# Mutating a minibinder against an interleukin-1 receptor type 2-like protein

Target, from Euacanthomorphacea fishes and possibly a single domain: MKLTRVFTALGSFCFLLSPASTGSQEESPEIIGPDRIQLKARPGKRLVLHCKAYPKCEDDQTLIYWLVNGSFPEDTFTNGRVAETKESTSEGGTILQRSLVLKNVTSEDLRSTFICVVTNPVGIAQKHITLKATIRKRLTERHCSNKV

Starting binder, 83 residues: MRGLIAWFYKVYREAIRLLRERQRAGDNPEMLEAIEEEIKRIMKRFRELVSMWRNGEGPEEDIKAQVRKGIMKLSYLIIILQQ

Backbone model:
């Protein structure tokens, strides 16, 4: 890191020597909103998790993606129950966003951590989401008045 | 493509630096061994991708996408190593 190797720091070094940088300081990306949140979720229902970030770097050098318990959604949920949306930009390219869609919330999702990661050549930002069940169990009442 | 290769190496070097710090501290050696093996797999795939790009094998955009995936994997390993 700042332990100076003879030289290395290299890619960063080249980056620091770029003579034409004009007023844009390249910085670690910034995720909009709090770093850690707990969302209420109804078991069995669809839920969309959002992640928006300022890339703070030149175009095309920022990645935004989701992990579920440290794994990529496409690797764990091959049936597509949990999947990312396409990356998109808003406000003239100044905000990058990508959502994660849970087609139906499971009990395992309630025990999972969903992480949005945004990275550019300068740094890494992360947002952690956990879920808390919103329970509407009236089995006794609904059981008796089953509407059939 | 050259910018993406440079970015990959930057992230790779940082991951290795953090791994060595944690190994020197002696914390959680089984986890660190697993991380080291994953970094080796990521680097092996990266070398294959660079070779494909240099040889014109396959669409460049597909190769770029896979290099970006390697950067994503390394970035997450950095997050783990910083915990």
């Amino acid at each position: 890191m700042k332990l100076t190797r003879v030289f290395t720091a290299l890619g960063s070094f080249c980056f620091l020597l770029s003579p034409a940088s004009t007023g844009s300081q390249e910085e670690s990306p910034e995720i909009i909103g709090p770093d850690r949140i707990q969302l209420k979720a109804r078991p069995g229902k669809r839920l969309v998790l959002h992640c928006k970030a300022y890339p703070k770097c030149e175009d095309d050098q920022t990645l935004i993606y989701w992990l579920v318990n440290g794994s990529f959604p496409e690797d764990t949920f091959t049936n597509g129950r949990v999947a990312e949306t396409k990356e998109s930009t808003s406000e003239g390219g100044t905000i990058l966003q990508r959502s994660l869609v849970l087609k139906n919330v499971t009990s395992e999702d309630l025990r999972s951590t969903f992480i949005c990661v945004v990275t550019n050549p300068v740094g890494i930002a992360q947002k952690h989401i956990t879920l808390k069940a919103t329970i509407r169990k009236r089995l006794t009442e609904r059981h008796c008045s089953n509407k059939v | 493509m050259r910018g993406l290769i440079a970015w990959f190496y930057k992230v790779y070097r940082e991951a290795i630096r953090l791994l060595r710090e944690r190994q020197r501290a002696g914390d959680n050696p089984e986890m660190l061994e697993a991380i080291e093996e994953e970094i080796k797999r990521i680097m092996k795939r990266f070398r294959e991708l660079v070779s494909m790009w240099r040889n014109g094998e396959g669409p460049e955009e597909d190769i770029k996408a896979q290099v970006r995936k390697g950067i994503m994997k390394l970035s997450y390993l950095i997050i783990i190593l910083q915990q």

The target's site includes strands bearing Leu63, Tyr65, Leu67, Val117, Thr119, Ile124 and Gln126, loops bearing Gln61, Gly70, Phe72 and Pro121, and the acidic, helical Glu74 and Asp75. The binder meets it with helix 1 (including positions 7–13) and helix 3 (including 68–82).

All structures and binding changes here are computational predictions, not observations. Each design mutates the working design, the best so far, and is compared with it. Mutated residues are the binder's, and the partners they touch are the target's.

## Design 1

Problem: Lys73 rests on Phe72, and Tyr76 on Leu67 and Gly70. Is mutating lysine 73 to glutamate and tyrosine 76 to histidine bad news for predicted binding?

Solution: Yes, very bad news: no reliable complex emerges. Histidine may cover Leu67 poorly, or glutamate may repel the nearby acids.

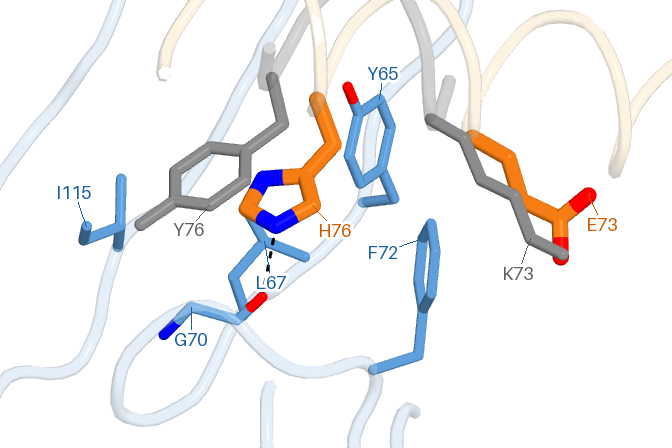
Lysine 73 to glutamate and tyrosine 76 to histidine near Leu67 and Phe72, with old side chains gray, new ones orange and target residues blue. Only one of the repeated predictions is pictured each time, with dashes for its possible hydrogen bonds; only those that persist from model to model count as bonds in the text.

## Design 2

Problem: Trp7 lies against Gln61, Thr62, Leu63 and Thr119 through Pro121; Arg68 touches Leu63. Does changing tryptophan 7 to histidine and arginine 68 to lysine improve predicted affinity?

Solution: Yes, it improves, and both mutations are kept. The binder shifts, His7 hydrogen-bonds to Thr119 and the backbones of Gln61 and Asn120, and binder Ser75 bonds to Tyr65. Lys68 still touches Leu63. Histidine plausibly suits these polar groups, though neither mutation is tested alone.

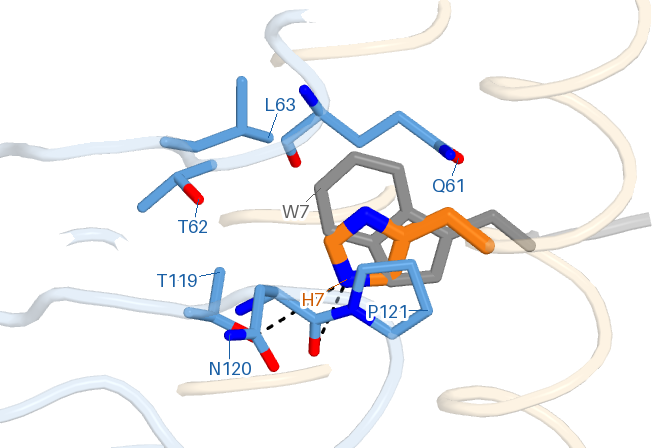
Tryptophan 7 to histidine among Gln61, Thr119 and Asn120.

## Design 3

Problem: His7 holds those hydrogen bonds, while Met72 nestles against Leu63, Tyr65 and Phe72. Should histidine 7 to glutamine with methionine 72 to valine make the binder stick better?

Solution: No, predicted binding is much worse, with no dependable placement. Glutamine may miss histidine's bonds, and short, branched valine may underfill the hydrophobic patch.

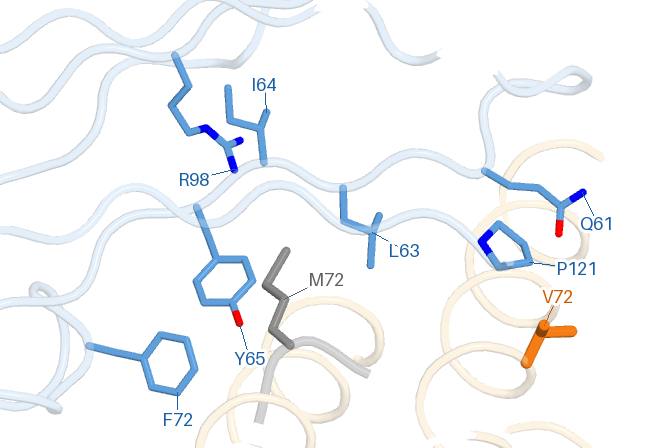
Methionine 72 to valine, overlaid on the earlier pose, near Leu63, Tyr65 and Phe72.

## Design 4

Problem: Lys68 touches Leu63; Ile79 contacts Val117, Ile124 and Gln126. Would you expect lysine 68 to valine with isoleucine 79 to serine to loosen the binder's hold?

Solution: Yes, the predicted hold loosens greatly, leaving the binder's position uncertain. Small, polar serine probably leaves hydrophobic strand surface uncovered, though valine may contribute.

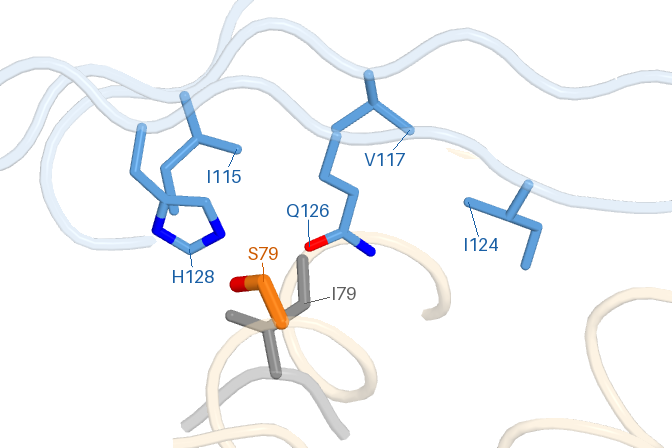
Isoleucine 79 to serine beside Val117, Ile124 and Gln126.

## Design 5

Problem: Lys68 meets Leu63, and Tyr76 covers Leu67 and Gly70. Is lysine 68 to glycine with tyrosine 76 to methionine bad news for binding?

Solution: Yes, the prediction is far worse and offers no trustworthy arrangement. Glycine removes a side chain and may destabilize helix 3; methionine's share is unclear.

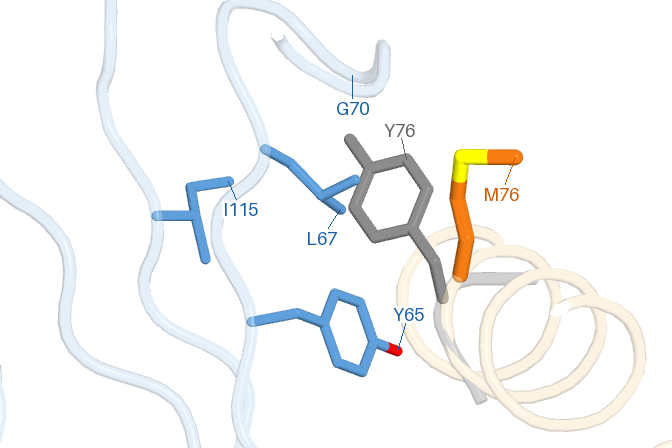
Tyrosine 76 to methionine near Leu67 and Gly70.

## Design 6

Problem: His7 bonds to Thr119, and Met72 fills the patch around Tyr65. Does histidine 7 to glycine with methionine 72 to lysine improve affinity?

Solution: No, predicted affinity drops sharply, and no convincing complex forms. Glycine cannot make histidine's side-chain bonds, and lysine likely puts charge against nonpolar surface.

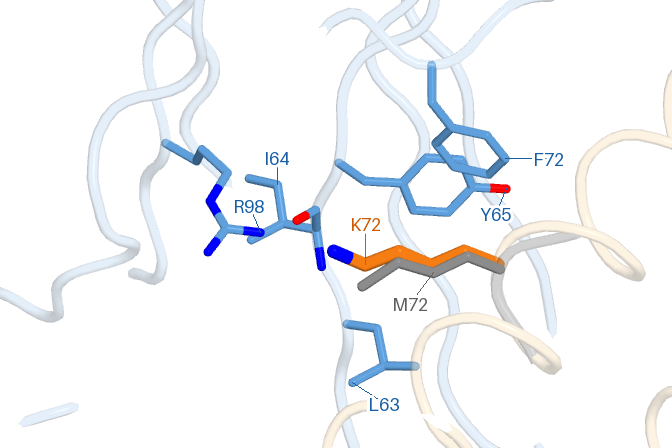
Methionine 72 to lysine, overlaid on the earlier pose, near Leu63, Tyr65 and Phe72.

## Design 7

Problem: Ile79 spans Val117, Ile124 and Gln126. Does isoleucine 79 to valine make the binder stick better?

Solution: No, computed binding is much worse. Val79 retains only Gln126, although binder His7 picks up Leu63. Being one carbon shorter apparently leaves valine unable to reach the hydrophobic strand residues.

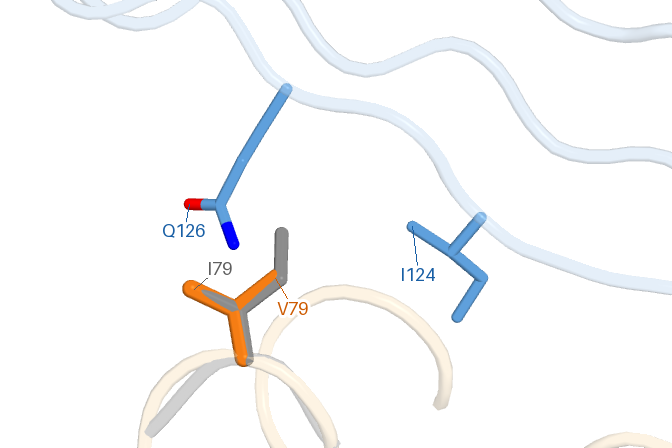
Isoleucine 79 to valine near Ile124 and Gln126, with the old binder overlaid on the new pose.

## Design 8

Problem: His7 sits against Thr119 through Pro121, and Lys73 against Phe72. Would histidine 7 to tyrosine with lysine 73 to serine loosen the hold?

Solution: Yes, the modelled hold is far looser, without a settled position. Tyrosine probably cannot reproduce histidine's bonding geometry, and serine may fall short of Phe72.

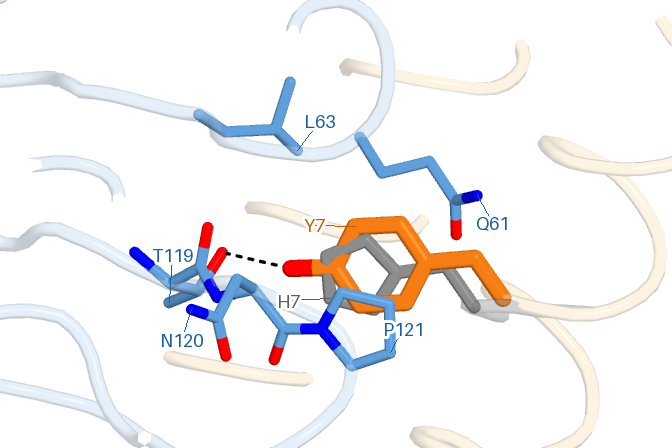
Histidine 7 to tyrosine near Gln61, Thr119 and Pro121.

## Design 9

Problem: Lys10 touches Pro121, and Ile78 touches Ile124. Is lysine 10 to aspartate with isoleucine 78 to histidine bad news for binding?

Solution: Yes, predicted binding suffers badly, and the complex becomes unreliable. Both replacements bring polar atoms toward nonpolar partners, a plausible cost.

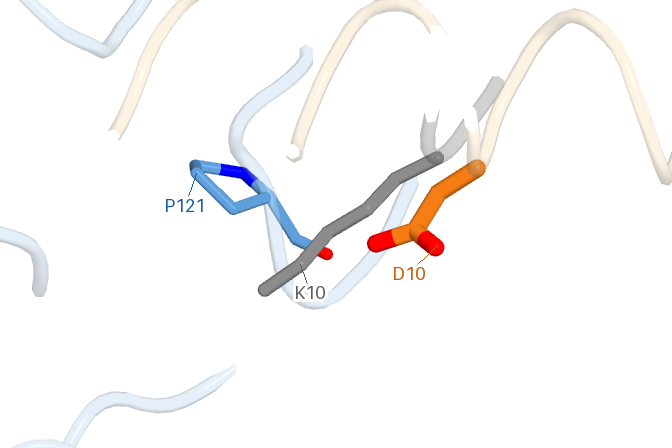
Lysine 10 to aspartate beside Pro121.

## Design 10

Problem: Lys69 lies on Phe72 and forms a salt bridge with Glu74; Ile71 contacts Leu63. Does lysine 69 to phenylalanine with isoleucine 71 to valine improve affinity?

Solution: No, predicted affinity falls steeply, with no credible docking. Phenylalanine may fit poorly beside the acids, or valine may lose Leu63.

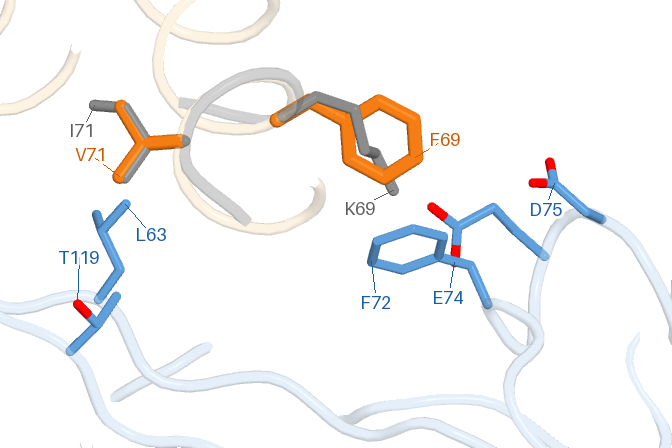
Lysine 69 to phenylalanine and isoleucine 71 to valine, overlaid on the earlier pose, near Leu63, Phe72 and Glu74.

## Design 11

Problem: Lys10 touches Pro121, while Lys69 meets Phe72 and Glu74. Does lysine 10 to tryptophan with lysine 69 to arginine make the binder stick better?

Solution: Yes, predicted binding improves, and both join the working design. Trp10 spreads across Pro121, Val122, Gly123 and Ile124, Arg69 preserves lysine's contacts, and binder His7 gains Leu63. A broad ring on this nonpolar stretch is the likelier cause, though arginine may help.

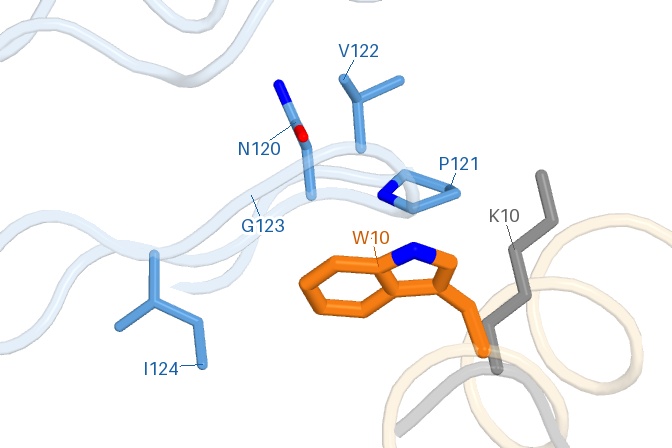
Lysine 10 to tryptophan along Pro121 through Ile124.

## Design 12

Problem: Tyr76 rests on Leu67 and Gly70. Would you expect tyrosine 76 to arginine to loosen the hold?

Solution: No, the predicted hold tightens, and Arg76 is kept. It lies against Leu67 and Phe72 and hydrogen-bonds to Gly70's backbone, while its own backbone bonds to Tyr65. Its long stem and polar tip seem to outweigh binder Ser75 losing Thr119 and binder Ile79 losing Ile124.

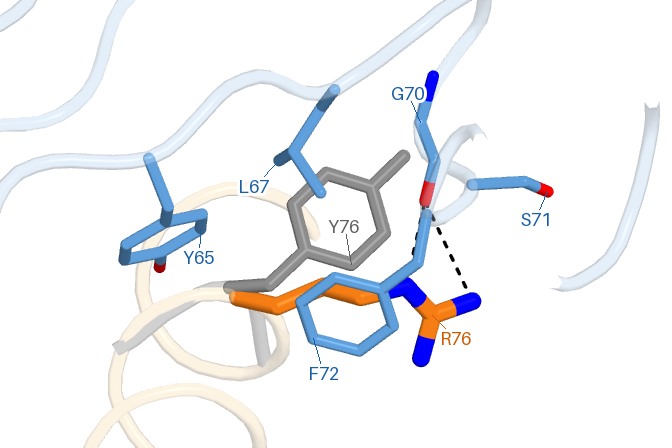
Tyrosine 76 to arginine near Leu67, Gly70 and Phe72, with the old binder overlaid on the new pose.

## Design 13

Problem: Tyr12 and Arg13 make no lasting target contact. Is tyrosine 12 to phenylalanine with arginine 13 to tyrosine bad news for binding?

Solution: No, neither good nor bad in the prediction. Both still lack steady partners, which probably explains it, although binder Lys68 gains a salt bridge to Asp60. The working design stands.

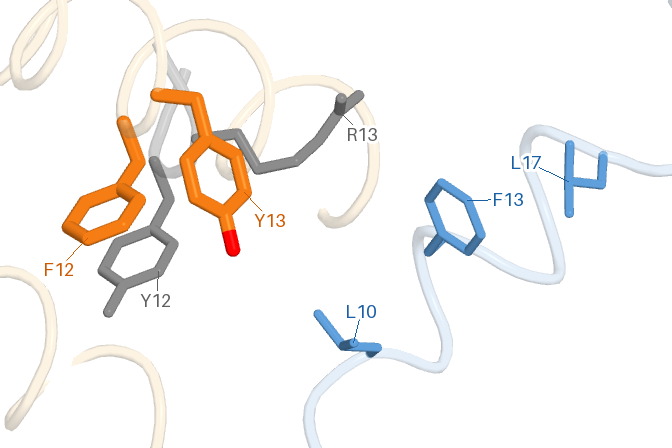
Tyrosine 12 to phenylalanine and arginine 13 to tyrosine, with target Leu10, Phe13 and Leu17.

## Design 14

Problem: Arg13 has no steady partner, whereas Met72 contacts Leu63, Tyr65 and Phe72. Does arginine 13 to glutamine with methionine 72 to asparagine improve affinity?

Solution: No, computed affinity plunges, and no reliable complex remains. Position 13 has already tolerated a change, so suspicion falls on short, polar asparagine in the hydrophobic patch.

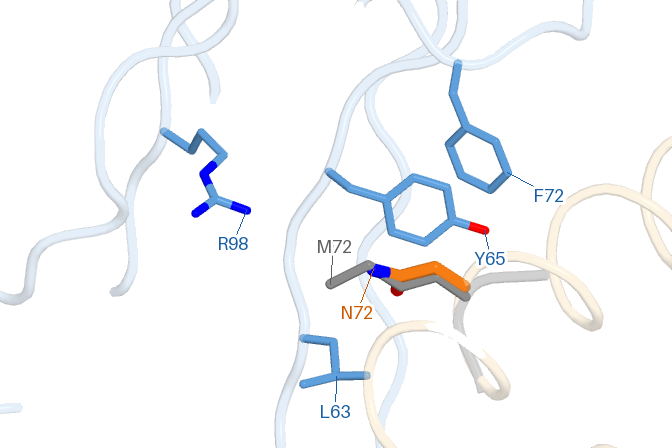
Methionine 72 to asparagine, overlaid on the earlier pose, near Leu63, Tyr65 and Phe72.

## Design 15

Problem: Tyr9 has no steady partner; Arg76 engages Tyr65, Leu67, Gly70 and Phe72. Does tyrosine 9 to valine with arginine 76 to glycine make the binder stick better?

Solution: No, predicted binding is far worse. Gly76 keeps only its backbone bond to Tyr65, the binder shifts, and its Trp10 leaves Pro121. Val9 remains unengaged, so losing arginine's side chain probably dominates.

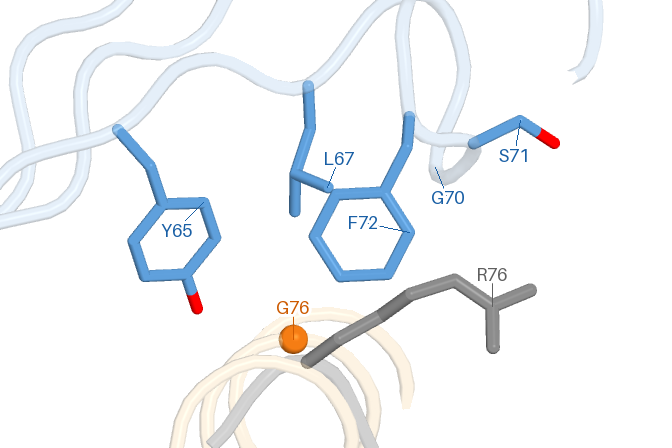
Arginine 76 to glycine near Tyr65, Leu67, Gly70 and Phe72.

## Design 16

Problem: Tyr9 lacks steady contacts, while Arg69 touches Phe72 and pairs with Glu74 and Asp75. Would tyrosine 9 to glutamate with arginine 69 to methionine loosen the hold?

Solution: No, the predicted hold is about unchanged, and neither is kept. Glu9 finds no partner, Met69 only grazes Glu74, and binder Met72 loses Leu63. The salt bridges may be worth little, or a new hydrogen bond from binder Gln82 to Gln126 may compensate.

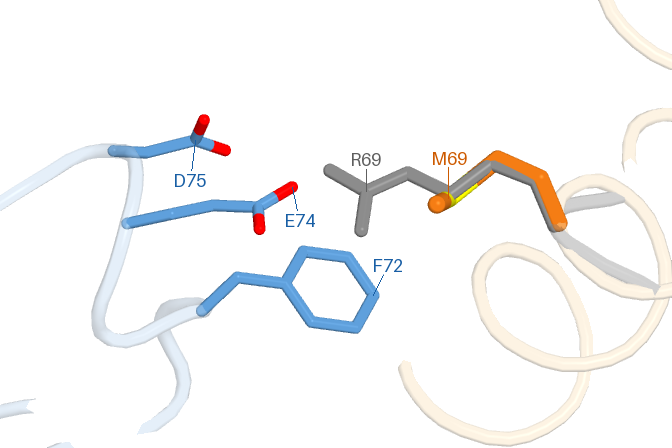
Arginine 69 to methionine near Phe72, Glu74 and Asp75.

## Design 17

Problem: Lys68 touches Leu63, and Arg76 reaches Leu67, Phe72 and Gly70's backbone. Is restoring the starting residues, lysine 68 to arginine and arginine 76 to tyrosine, bad news for binding?

Solution: Yes, very bad news in the model. Arg68 keeps Leu63, but Tyr76 lacks arginine's hydrogen bonds and Phe72 contact. Binder Ser75 and Ile79 regain Thr119 and Ile124, respectively. Design 12 points to position 76, although 68 may add to the loss.

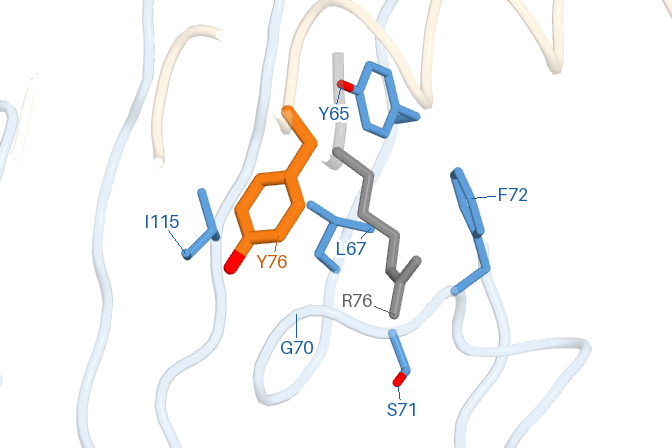
Arginine 76 to tyrosine near Leu67, Gly70 and Phe72.

## Design 18

Problem: Val11 just brushes Thr119, as Gln82 does Gln126. Does valine 11 to histidine with glutamine 82 to histidine improve affinity?

Solution: No, predicted affinity drops. His11 bonds to Thr119 and touches Ile124, but binder His7 loses its Thr119 bond and Trp10 loses Ile124. His82 has no steady partner. His11 seems to displace its neighbors' contacts.

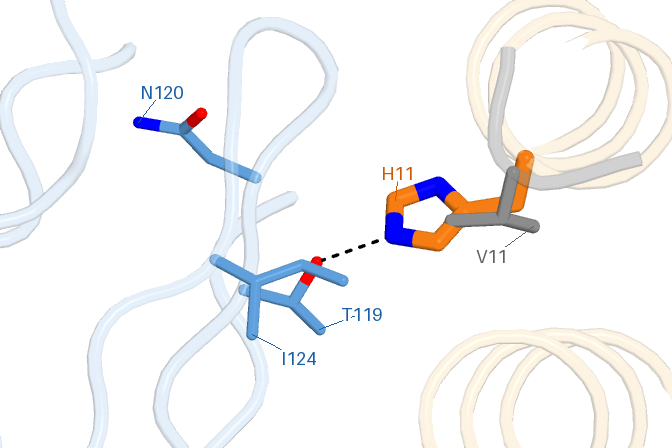
Valine 11 to histidine near Thr119 and Ile124.

## What this target wants

Design 12 is the best overall, with a confidently modelled interface and far better predicted binding than the start. It carries His7, Trp10, Lys68, Arg69 and Arg76.

Final sequence: MRGLIAHFYWVYREAIRLLRERQRAGDNPEMLEAIEEEIKRIMKRFRELVSMWRNGEGPEEDIKAQVKRGIMKLSRLIIILQQ

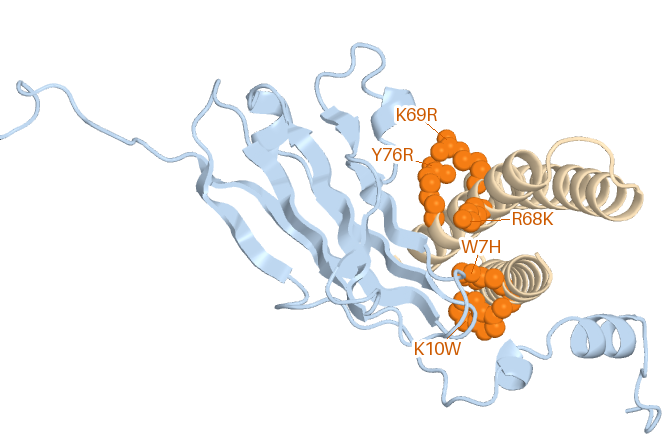
The final complex, with the target pale blue, the binder pale orange and side chains that differ from the start as orange spheres.

On binder helix 1, the predictions favor histidine at 7, bonding to target Gln61, Thr119 and Asn120, and tryptophan at 10, covering Pro121 through Ile124. Both arrive with companion mutations, so their individual credit is inferred.

On helix 3, the clearest preferences are arginine at 76, reaching target Leu67, Phe72 and Gly70's backbone, and isoleucine over valine at 79, against Val117. Methionine at 72 appears to suit the Leu63, Tyr65 and Phe72 patch. Isoleucines at 71 and 78 and lysines at 68 and 73 supply further packing, on less direct evidence.

Binder positions 9, 12 and 13 look tolerant, and the charge at 69 may be dispensable. The predictions discourage short or polar replacements at 72 and 79, glycine at contact positions, and bulk at 11 that competes with His7 and Trp10.